A binder for this site on the DUF4783 domain-containing protein had to cover a mixed surface: β-strands carrying tyrosines and leucines among acidic and basic side chains, edged by polar loops. The chemical problem was to bury the nonpolar patches without leaving a charge or hydrogen-bonding group stranded. All structures and outcomes here were computed by a model, and none was tested in the laboratory.

Target: MRTLLSFLILAWLGIPPGQVLAQTRGAGLLQVLEEAFGRGDVEALIERAAPRVEIAFFEPSRPYSQGQARYVLKMFFRDYPPRRFRLRDSYRTHNGWLAEGDYWYGRQREPLRVYLRLQRRGARWELREILVEEGVK

Starting binder, 82 residues: MSEVERQIESLQRIVRAFAKRRGLPDVSLEITKEDDGNYRVAFTFGGRTKYFYLNAEDPEWVAKVLDIFEAVLDGEARSVLQ

Predicted complex (target, then binder):
């Protein structure tokens, strides 16, 4: 009874029970990033980014400060308005996570491919690297 | 396609994408199934190739492969080459 009521309360608030615990772990951060990319939420991405984040939009990676990253991500979401972002695969490494996902945007049928790298810093996980590529057909 | 084959393709895509965008010359990952059901991993970087075998039943096999690549991304590639 109490367990069922707890699930119903969390479901009413829209909070999955595992997401609260997972936000302090790498897998939970991937879930947060998936949602943030899917709605074009630049601030949610920057809140979870390393102080310097590597970003590549179809070209070689460059390091960006959080302020610079905010600007280029805003431009990206303006130029490629998200419809849906879905992580396809994610893999734990010794000090991080690597993931790939599909990014549907605008009126385009074919998604872009986005790769994410997370790295642990102390007790927290941070978004370290973002790659945006043409999609896999 | 089996789940392991799908994971192999995913891992190869990930390695290729990060290596390309980081300007890391001659970095590649090749994973092939051997006759005994194990997997042979060939990780190339710096003009050298390291080989090792993975038991697909090892739940940590993916992490073992990617720990090497993570070291490359973090600039620790020389210790891996030796």
């Amino acid at each position: 009874m109490r367990t069922l009521l707890s699930f119903l309360i969390l479901a009413w608030l829209g909070i999955p029970p595992g997401q609260v615990l997972a936000q302090t772990r790498g897998a939970g951060l991937l879930q947060v990033l998936e949602e943030a990319f899917g709605r074009g939420d630049v601030e949610a991405l920057i809140e979870r980014a390393a102080p310097r984040v590597e970003i590549a939009f179809f070209e070689p990676s460059r390091p960006y400060s959080q302020g610079q990253a905010r600007y280029v991500l805003k431009m990206f979401f303006r130029d490629y308005p998200p419809r849906r972002f879905r992580l396809r695969d994610s893999y734990r490494t010794h000090n991080g996570w690597l993931a790939e996902g599909d990014y549907w945007y605008g009126r385009q049928r074919e998604p872009l491919r986005v790769y994410l790298r997370l790295q642990r810093r102390g007790a927290r996980w941070e978004l370290r690297e973002i790659l945006v590529e043409e999609g896999v057909k | 396609m089996s789940e392991v084959e799908r994971q192999i393709e995913s891992l190869q895509r990930i390695v290729r994408a990060f290596a390309k965008r980081r300007g890391l010359p001659d970095v590649s990952l090749e994973i092939t199934k051997e006759d005994d059901g194990n997997y042979r991993v060939a990780f190339t970087f710096g003009g050298r190739t390291k080989y090792f075998y993975l038991n697909a039943e090892d739940p940590e096999w993916v992490a073992k492969v990617l720990d090497i690549f993570e070291a490359v991304l973090d600039g620790e590639a020389r210790s891996v080459l030796q």

The minibinder met the target with helices 1 and 2. Each trial edited the baseline, the best design so far, and was compared with it.

## Trial 1: Phe18Leu + Glu70Arg

In helix 1, binder Phe18 packed against the target's Leu98, Tyr115, Arg117, Glu129 and Leu131. In helix 2, Glu70 hydrogen-bonded to target Thr93 and the backbone of His94, Asn95 and Gly96. Replacing both gave a much poorer predicted binder. Leu18 reached only target Glu129 and Leu131, while Arg70 merely rested on Asn95. Arginine cannot accept hydrogen bonds as a carboxylate does, a plausible cause, although this trial could not separate the edits.

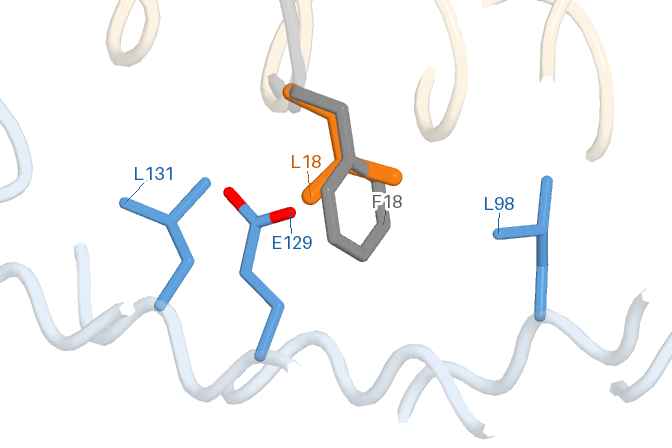
Phe18Leu near target Leu98, Glu129 and Leu131, with the old binder laid onto the new pose (old side chain gray, new orange, target residues blue). In every panel, a dashed line is a polar contact in that particular model; the text follows the consensus of the predictions, so the two can differ.

## Trial 2: Arg6Lys + Ala63Gln

Binder Arg6, in helix 1, formed a salt bridge with target Asp89, and Ala63, in helix 2, grazed target Arg92. The variant was a comparable predicted binder, and the baseline stayed. Lys6 found no steady partner, whereas Gln63 packed against target Arg92 and Thr93. Either the bridge mattered little or the new packing offset its loss.

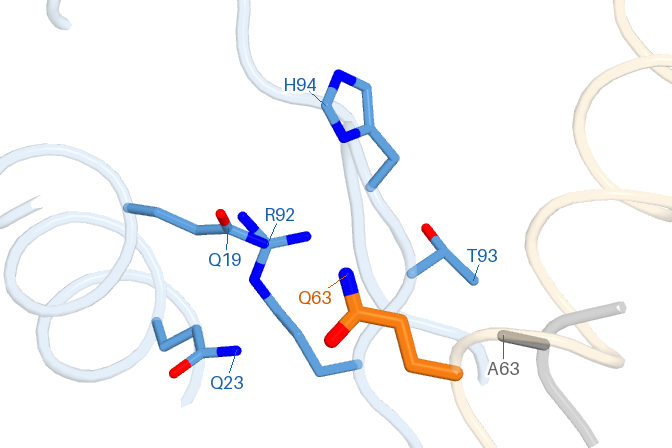
Ala63Gln near target Arg92, Thr93 and His94.

## Trial 3: Val62Pro + Asp67Ser

Both positions lay in helix 2, where Val62 touched target Tyr91 and Asp67 lay against target His94, hydrogen-bonding to its backbone. A better predicted binder resulted and became the baseline. Pro62 still touched the tyrosine, and Ser67 kept the hydrogen bond without the packing. The contacts did not explain the gain; proline's rigidity or the removal of a charge may have helped.

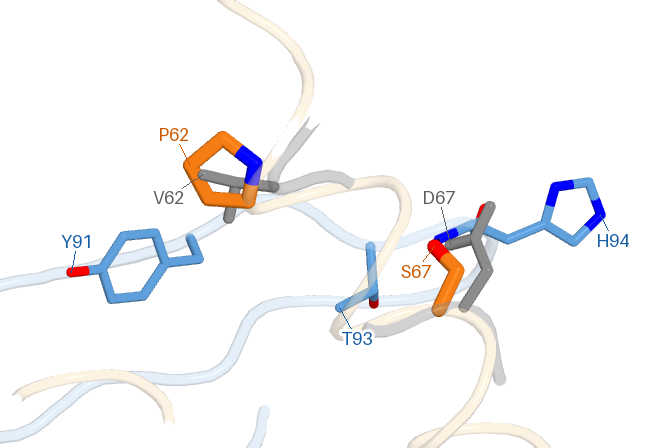
Asp67Ser and Val62Pro with target Tyr91, Thr93 and His94.

## Trial 4: Ser10Ile + Leu66Met

Ser10, in helix 1, packed against target Asp89 and Tyr91 and hydrogen-bonded to Tyr91 and Glu100. Leu66, in helix 2, sat on target Tyr91 and Leu98. This pair made neither a better nor a poorer predicted binder and was dropped. Both new residues preserved the packing, though Ile10 gave up the hydrogen bonds, suggesting that those were dispensable.

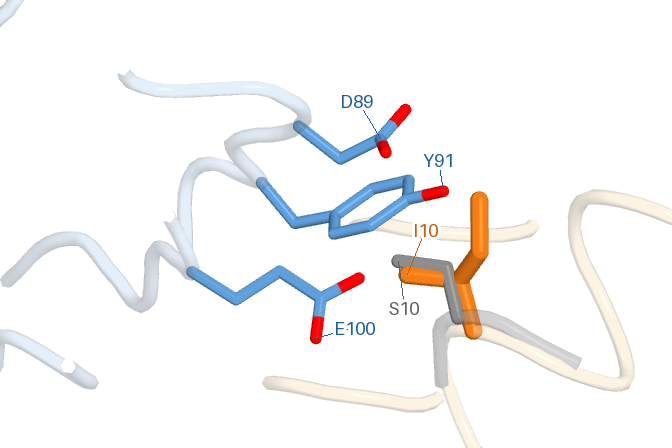
Ser10Ile with target Asp89, Tyr91 and Glu100.

## Trial 5: Ala63Leu + Glu70Tyr

Binder Ala63 brushed target Arg92 and Thr93, while Glu70 held the target's loop from Thr93 to Gly96. The result was a far poorer predicted binder. Leu63 packed against target Tyr91, Arg92 and Thr93, and Tyr70 against Thr93, Gly96 and Leu98. However, Tyr70 hydrogen-bonded only to the Gly96 backbone, and binder Ser67 lost its bond to the loop. Added packing apparently could not replace the polar network.

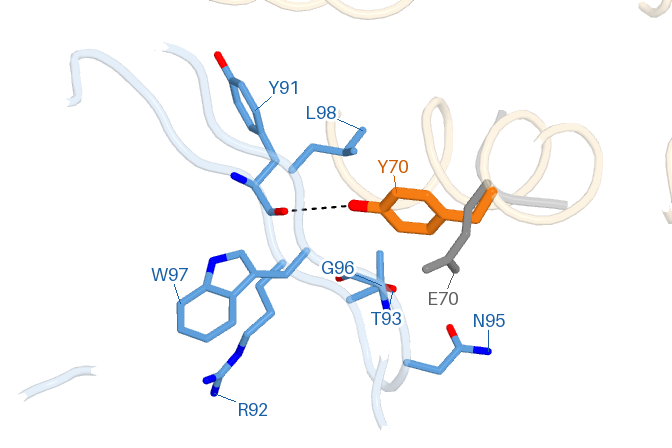
Glu70Tyr with target Thr93, Asn95, Gly96 and Leu98.

## Trial 6: Gln12Lys + Arg78Asp

Neither Gln12 in helix 1 nor Arg78 in helix 3 made steady contact with the target. The edited design was a better predicted binder, and both edits were carried forward. The new residues also stayed clear of the target, so any benefit was presumably indirect, perhaps through the binder's fold or charge distribution.

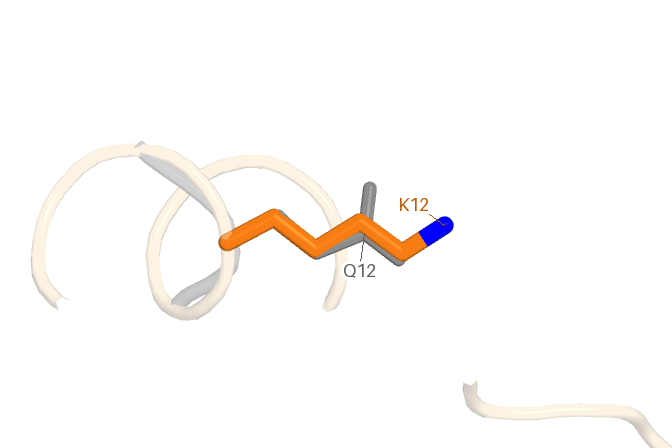
Gln12Lys, with no target residue close enough to be drawn.

## Trial 7: Arg6Lys + Leu66Phe

Binder Arg6 paired with target Asp89, and Leu66 covered target Tyr91 and Leu98. Together the edits produced a poorer predicted binder. Lys6 again lost the salt bridge, while Phe66 kept leucine's partners and added target Thr93. Since Lys6 had been tolerated in trial 2, the rigid ring was the likelier problem, fitting less easily than leucine or methionine.

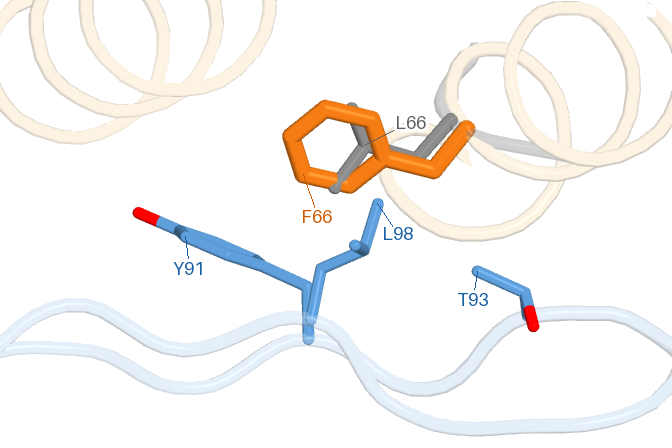
Leu66Phe with target Tyr91, Thr93 and Leu98.

## Trial 8: Arg6Asp + Ala17Glu

Along helix 1, Arg6 bridged to target Asp89 and Ala17 rested on target Tyr115. This variant was a poorer predicted binder than the baseline. Asp6 had no steady contact, and Glu17 stayed on the tyrosine but brought its charge close to target Glu133. The lost bridge and the repulsion may both have contributed.

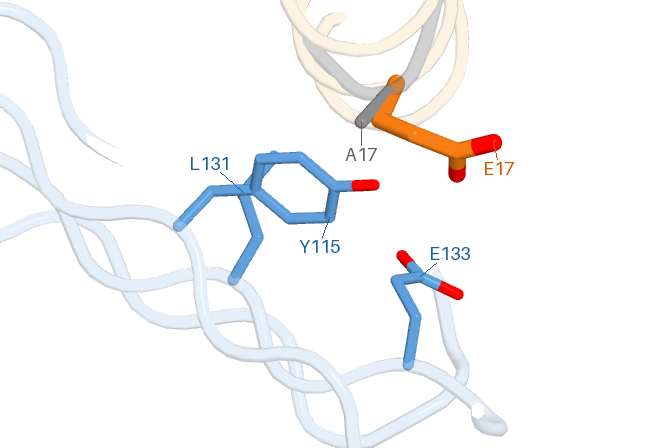
Ala17Glu with target Tyr115, Leu131 and Glu133.

## Trial 9: Phe18Leu + Ser67Asn

Binder Phe18 spanned the patch around target Leu98, Tyr115 and Leu131, and Ser67 bonded to the backbone of target His94. The design came out an equally good predicted binder, leaving the baseline in place. Leu18 touched only target Glu129 and Leu131, while Asn67 kept the backbone bond and added packing and side-chain bonding to His94. Unless asparagine compensated, the aromatic ring was not essential, which pointed to Arg70 as the trouble in trial 1.

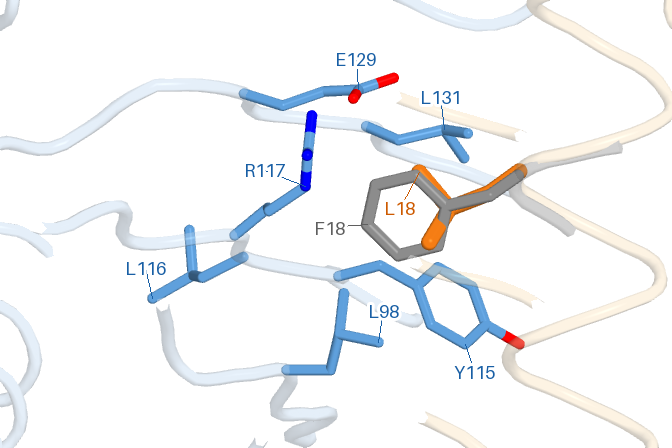
Phe18Leu with target Leu98, Tyr115, Arg117, Glu129 and Leu131.

## Trial 10: Arg13Val + Asp74Tyr

Arg13, in helix 1, formed a salt bridge with target Glu100, despite lying near Arg113. Asp74, in helix 2, bridged to target Arg117 and hydrogen-bonded to Gln119. These edits yielded a much poorer predicted binder. Val13 packed on target Tyr115, and Tyr74 hydrogen-bonded to Arg117 and Glu129, but binder Leu73 lost contact with Arg117. Removing both charge pairs probably caused the decline, in unknown shares.

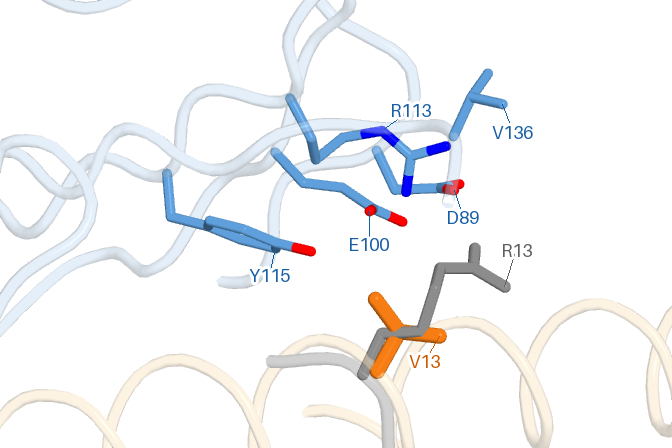
Arg13Val with target Glu100, Arg113 and Tyr115.

## Trial 11: Ile14Trp + Leu66Ile

Ile14, in helix 1, nestled among target Tyr91, Leu98, Glu100 and Tyr115, and Leu66 shared the first two. What emerged was a far poorer predicted binder. Trp14 spread onto target Asp89, Ser90 and Ala99 and hydrogen-bonded to Glu100, while Ile66 added Thr93. Yet binder Ser10 lost its packing and Phe18 lost target Arg117. The bulky indole may have pushed helix 1 out of place, though β-branching at 66 could also have hurt.

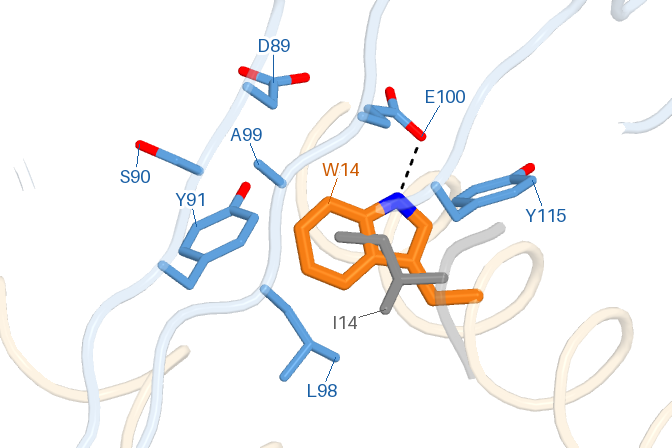
Ile14Trp with target Asp89, Tyr91, Leu98, Glu100 and Tyr115.

## Trial 12: Ser10Asp + Ala17Ser

Binder Ser10 contacted target Asp89, Tyr91 and Glu100, and Ala17 touched target Tyr115. The variant was about as good a predicted binder and was not retained. Asp10 kept a hydrogen bond to Tyr91 but sat near both target carboxylates, while Ser17 gained bonds to target Tyr115 and Glu133. Repulsion and new bonding may have cancelled.

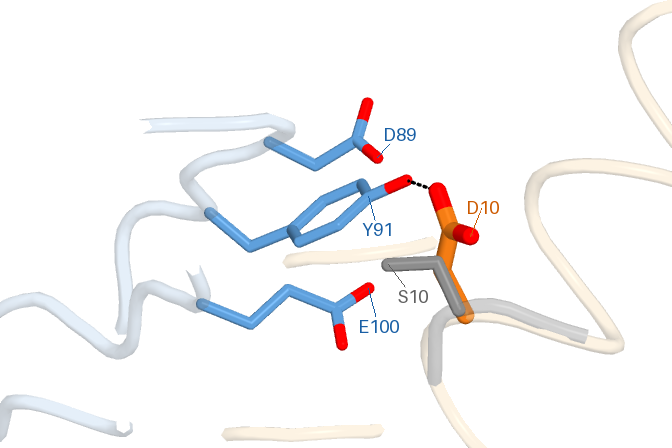
Ser10Asp with target Asp89, Tyr91 and Glu100.

## Trial 13: Phe18Leu + Glu70Lys

Binder Phe18 lay across the target's strands, and Glu70 hydrogen-bonded to the loop around target Asn95. Changing them made a much poorer predicted binder. The model could not place it reliably, so no new contacts could be read. With Leu18 tolerated in trial 9, the charge reversal at 70 was the likelier cause.

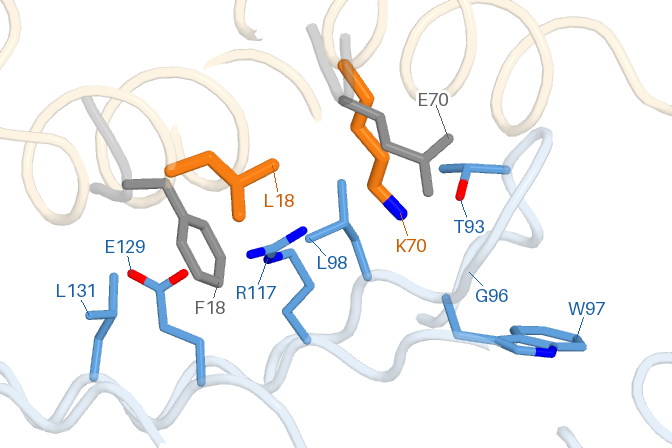
Phe18Leu and Glu70Lys, with the variant laid onto the earlier design's pose, near target Thr93, Gly96, Leu98 and Leu131.

## Trial 14: Ala17Asp + Phe18Leu

These helix 1 neighbours both touched target Tyr115, with Phe18 extending over the surrounding patch. The outcome was a similar predicted binder, and the baseline stood. Asp17 hydrogen-bonded to Tyr115 and packed against target Glu133, while Leu18 touched Tyr115 and Leu131. An acid at 17 was therefore tolerable, perhaps because aspartate found a hydrogen bond that the longer glutamate had not.

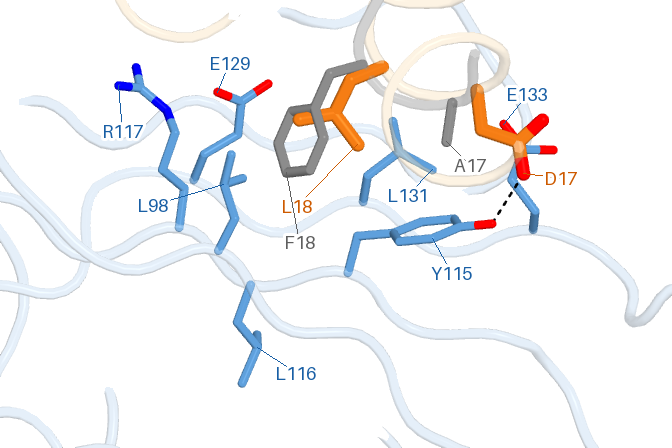
Phe18Leu and Ala17Asp with target Tyr115, Leu131 and Glu133.

## Trial 15: Leu11Thr + Ala63Tyr

Leu11, in helix 1, leaned on target Tyr91, and Ala63 only skimmed target Arg92. The design was no better or poorer as a predicted binder and was set aside. Thr11 kept its contact, and Tyr63 packed along target Arg92, Thr93 and His94, hydrogen-bonding to the histidine. Position 63 seemed to have room for bulk without rewarding it.

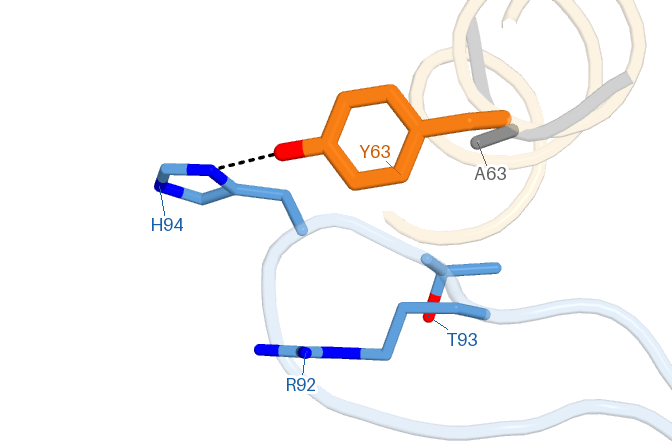
Ala63Tyr with target Arg92, Thr93 and His94.

## Trial 16: Phe18Leu + Glu70Arg

The edits of trial 1 were applied to the current baseline, where Phe18 still covered the target's strands and Glu70 still held its loop. Once more the variant was a far poorer predicted binder, this time without a trustworthy pose. Leu18 had now been tolerated twice, strengthening the inference that the loop needed glutamate's hydrogen-bond acceptors.

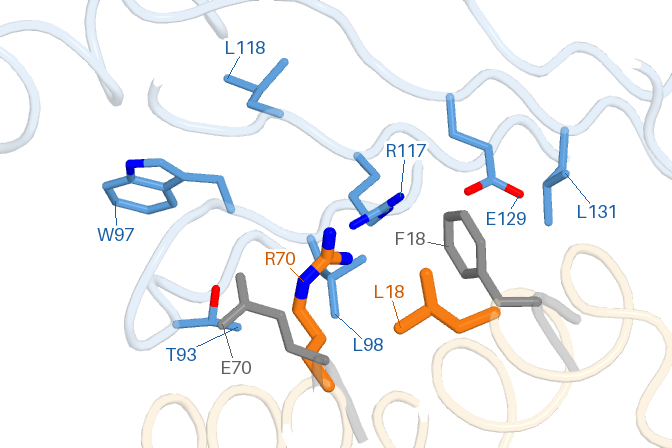
Glu70Arg and Phe18Leu, with the variant laid onto the earlier design's pose, near target Thr93, Leu98, Arg117 and Leu131.

## Trial 17: Gly23Gln + Ala63Gly

Gly23, in the loop after helix 1, had no steady target contact, and Ala63 lightly touched target Arg92. This pair gave a better predicted binder and was kept. Gln23 packed against target Pro60, while Gly63 just grazed Tyr91, Arg92 and Thr93. The new loop contact or a closer approach of helix 2 could have helped, but neither edit was tested alone.

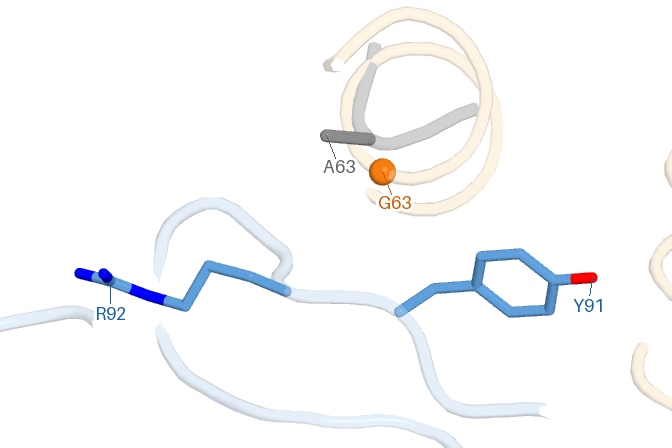
Ala63Gly with target Tyr91 and Arg92.

## What the predictions favored

The best design came from trial 17 and carried Gln12Lys + Gly23Gln + Val62Pro + Ala63Gly + Asp67Ser + Arg78Asp. It was a far better predicted binder than the start, with a confidently modelled interface.

Final binder: MSEVERQIESLKRIVRAFAKRRQLPDVSLEITKEDDGNYRVAFTFGGRTKYFYLNAEDPEWPGKVLSIFEAVLDGEADSVLQ

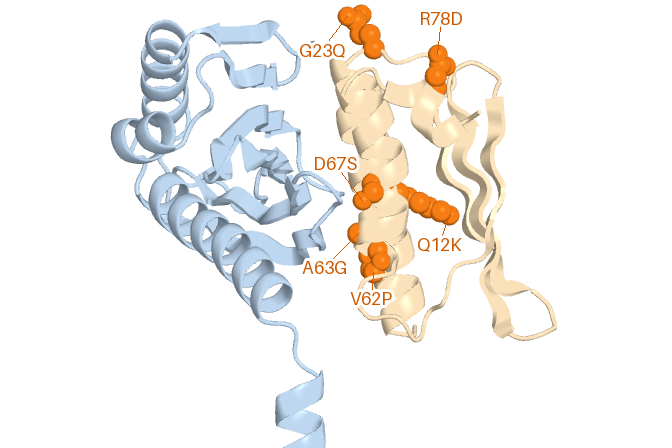
The whole final complex, with the target pale blue, the binder pale orange and side chains differing from the start as orange spheres.

The predictions favored a nonpolar centre held in place by polar contacts. Binder Ile14 and Leu66 covered target Tyr91 and Leu98, and medium-sized aliphatic side chains suited them, with methionine also tolerated at 66. Phe18 covered target Tyr115 and Leu131, though leucine could stand in.

The clearest preference was for Glu70, hydrogen-bonded to the target's Thr93 to Gly96 loop: every variant replacing it was a much poorer predicted binder, although each carried a second edit. Binder Arg13 and Asp74, paired with target Glu100 and Arg117, also appeared worth keeping. Binder Arg21 and Arg22 bridged to target Glu133 and Glu129, but were never varied. Position 67 suited a neutral polar residue bonding to target His94, while positions 10, 11 and 63 were permissive, and the best design extended to target Pro60 through Gln23.

Again judging from paired edits, the predictions argued against a basic or aromatic residue at 70, tryptophan at 14, phenylalanine or isoleucine at 66, removing the charges at 13 and 74 together, and combining acids at 6 and 17. On this surface, preserving polar pairings and a close fit appeared to matter more than adding contacts with larger side chains.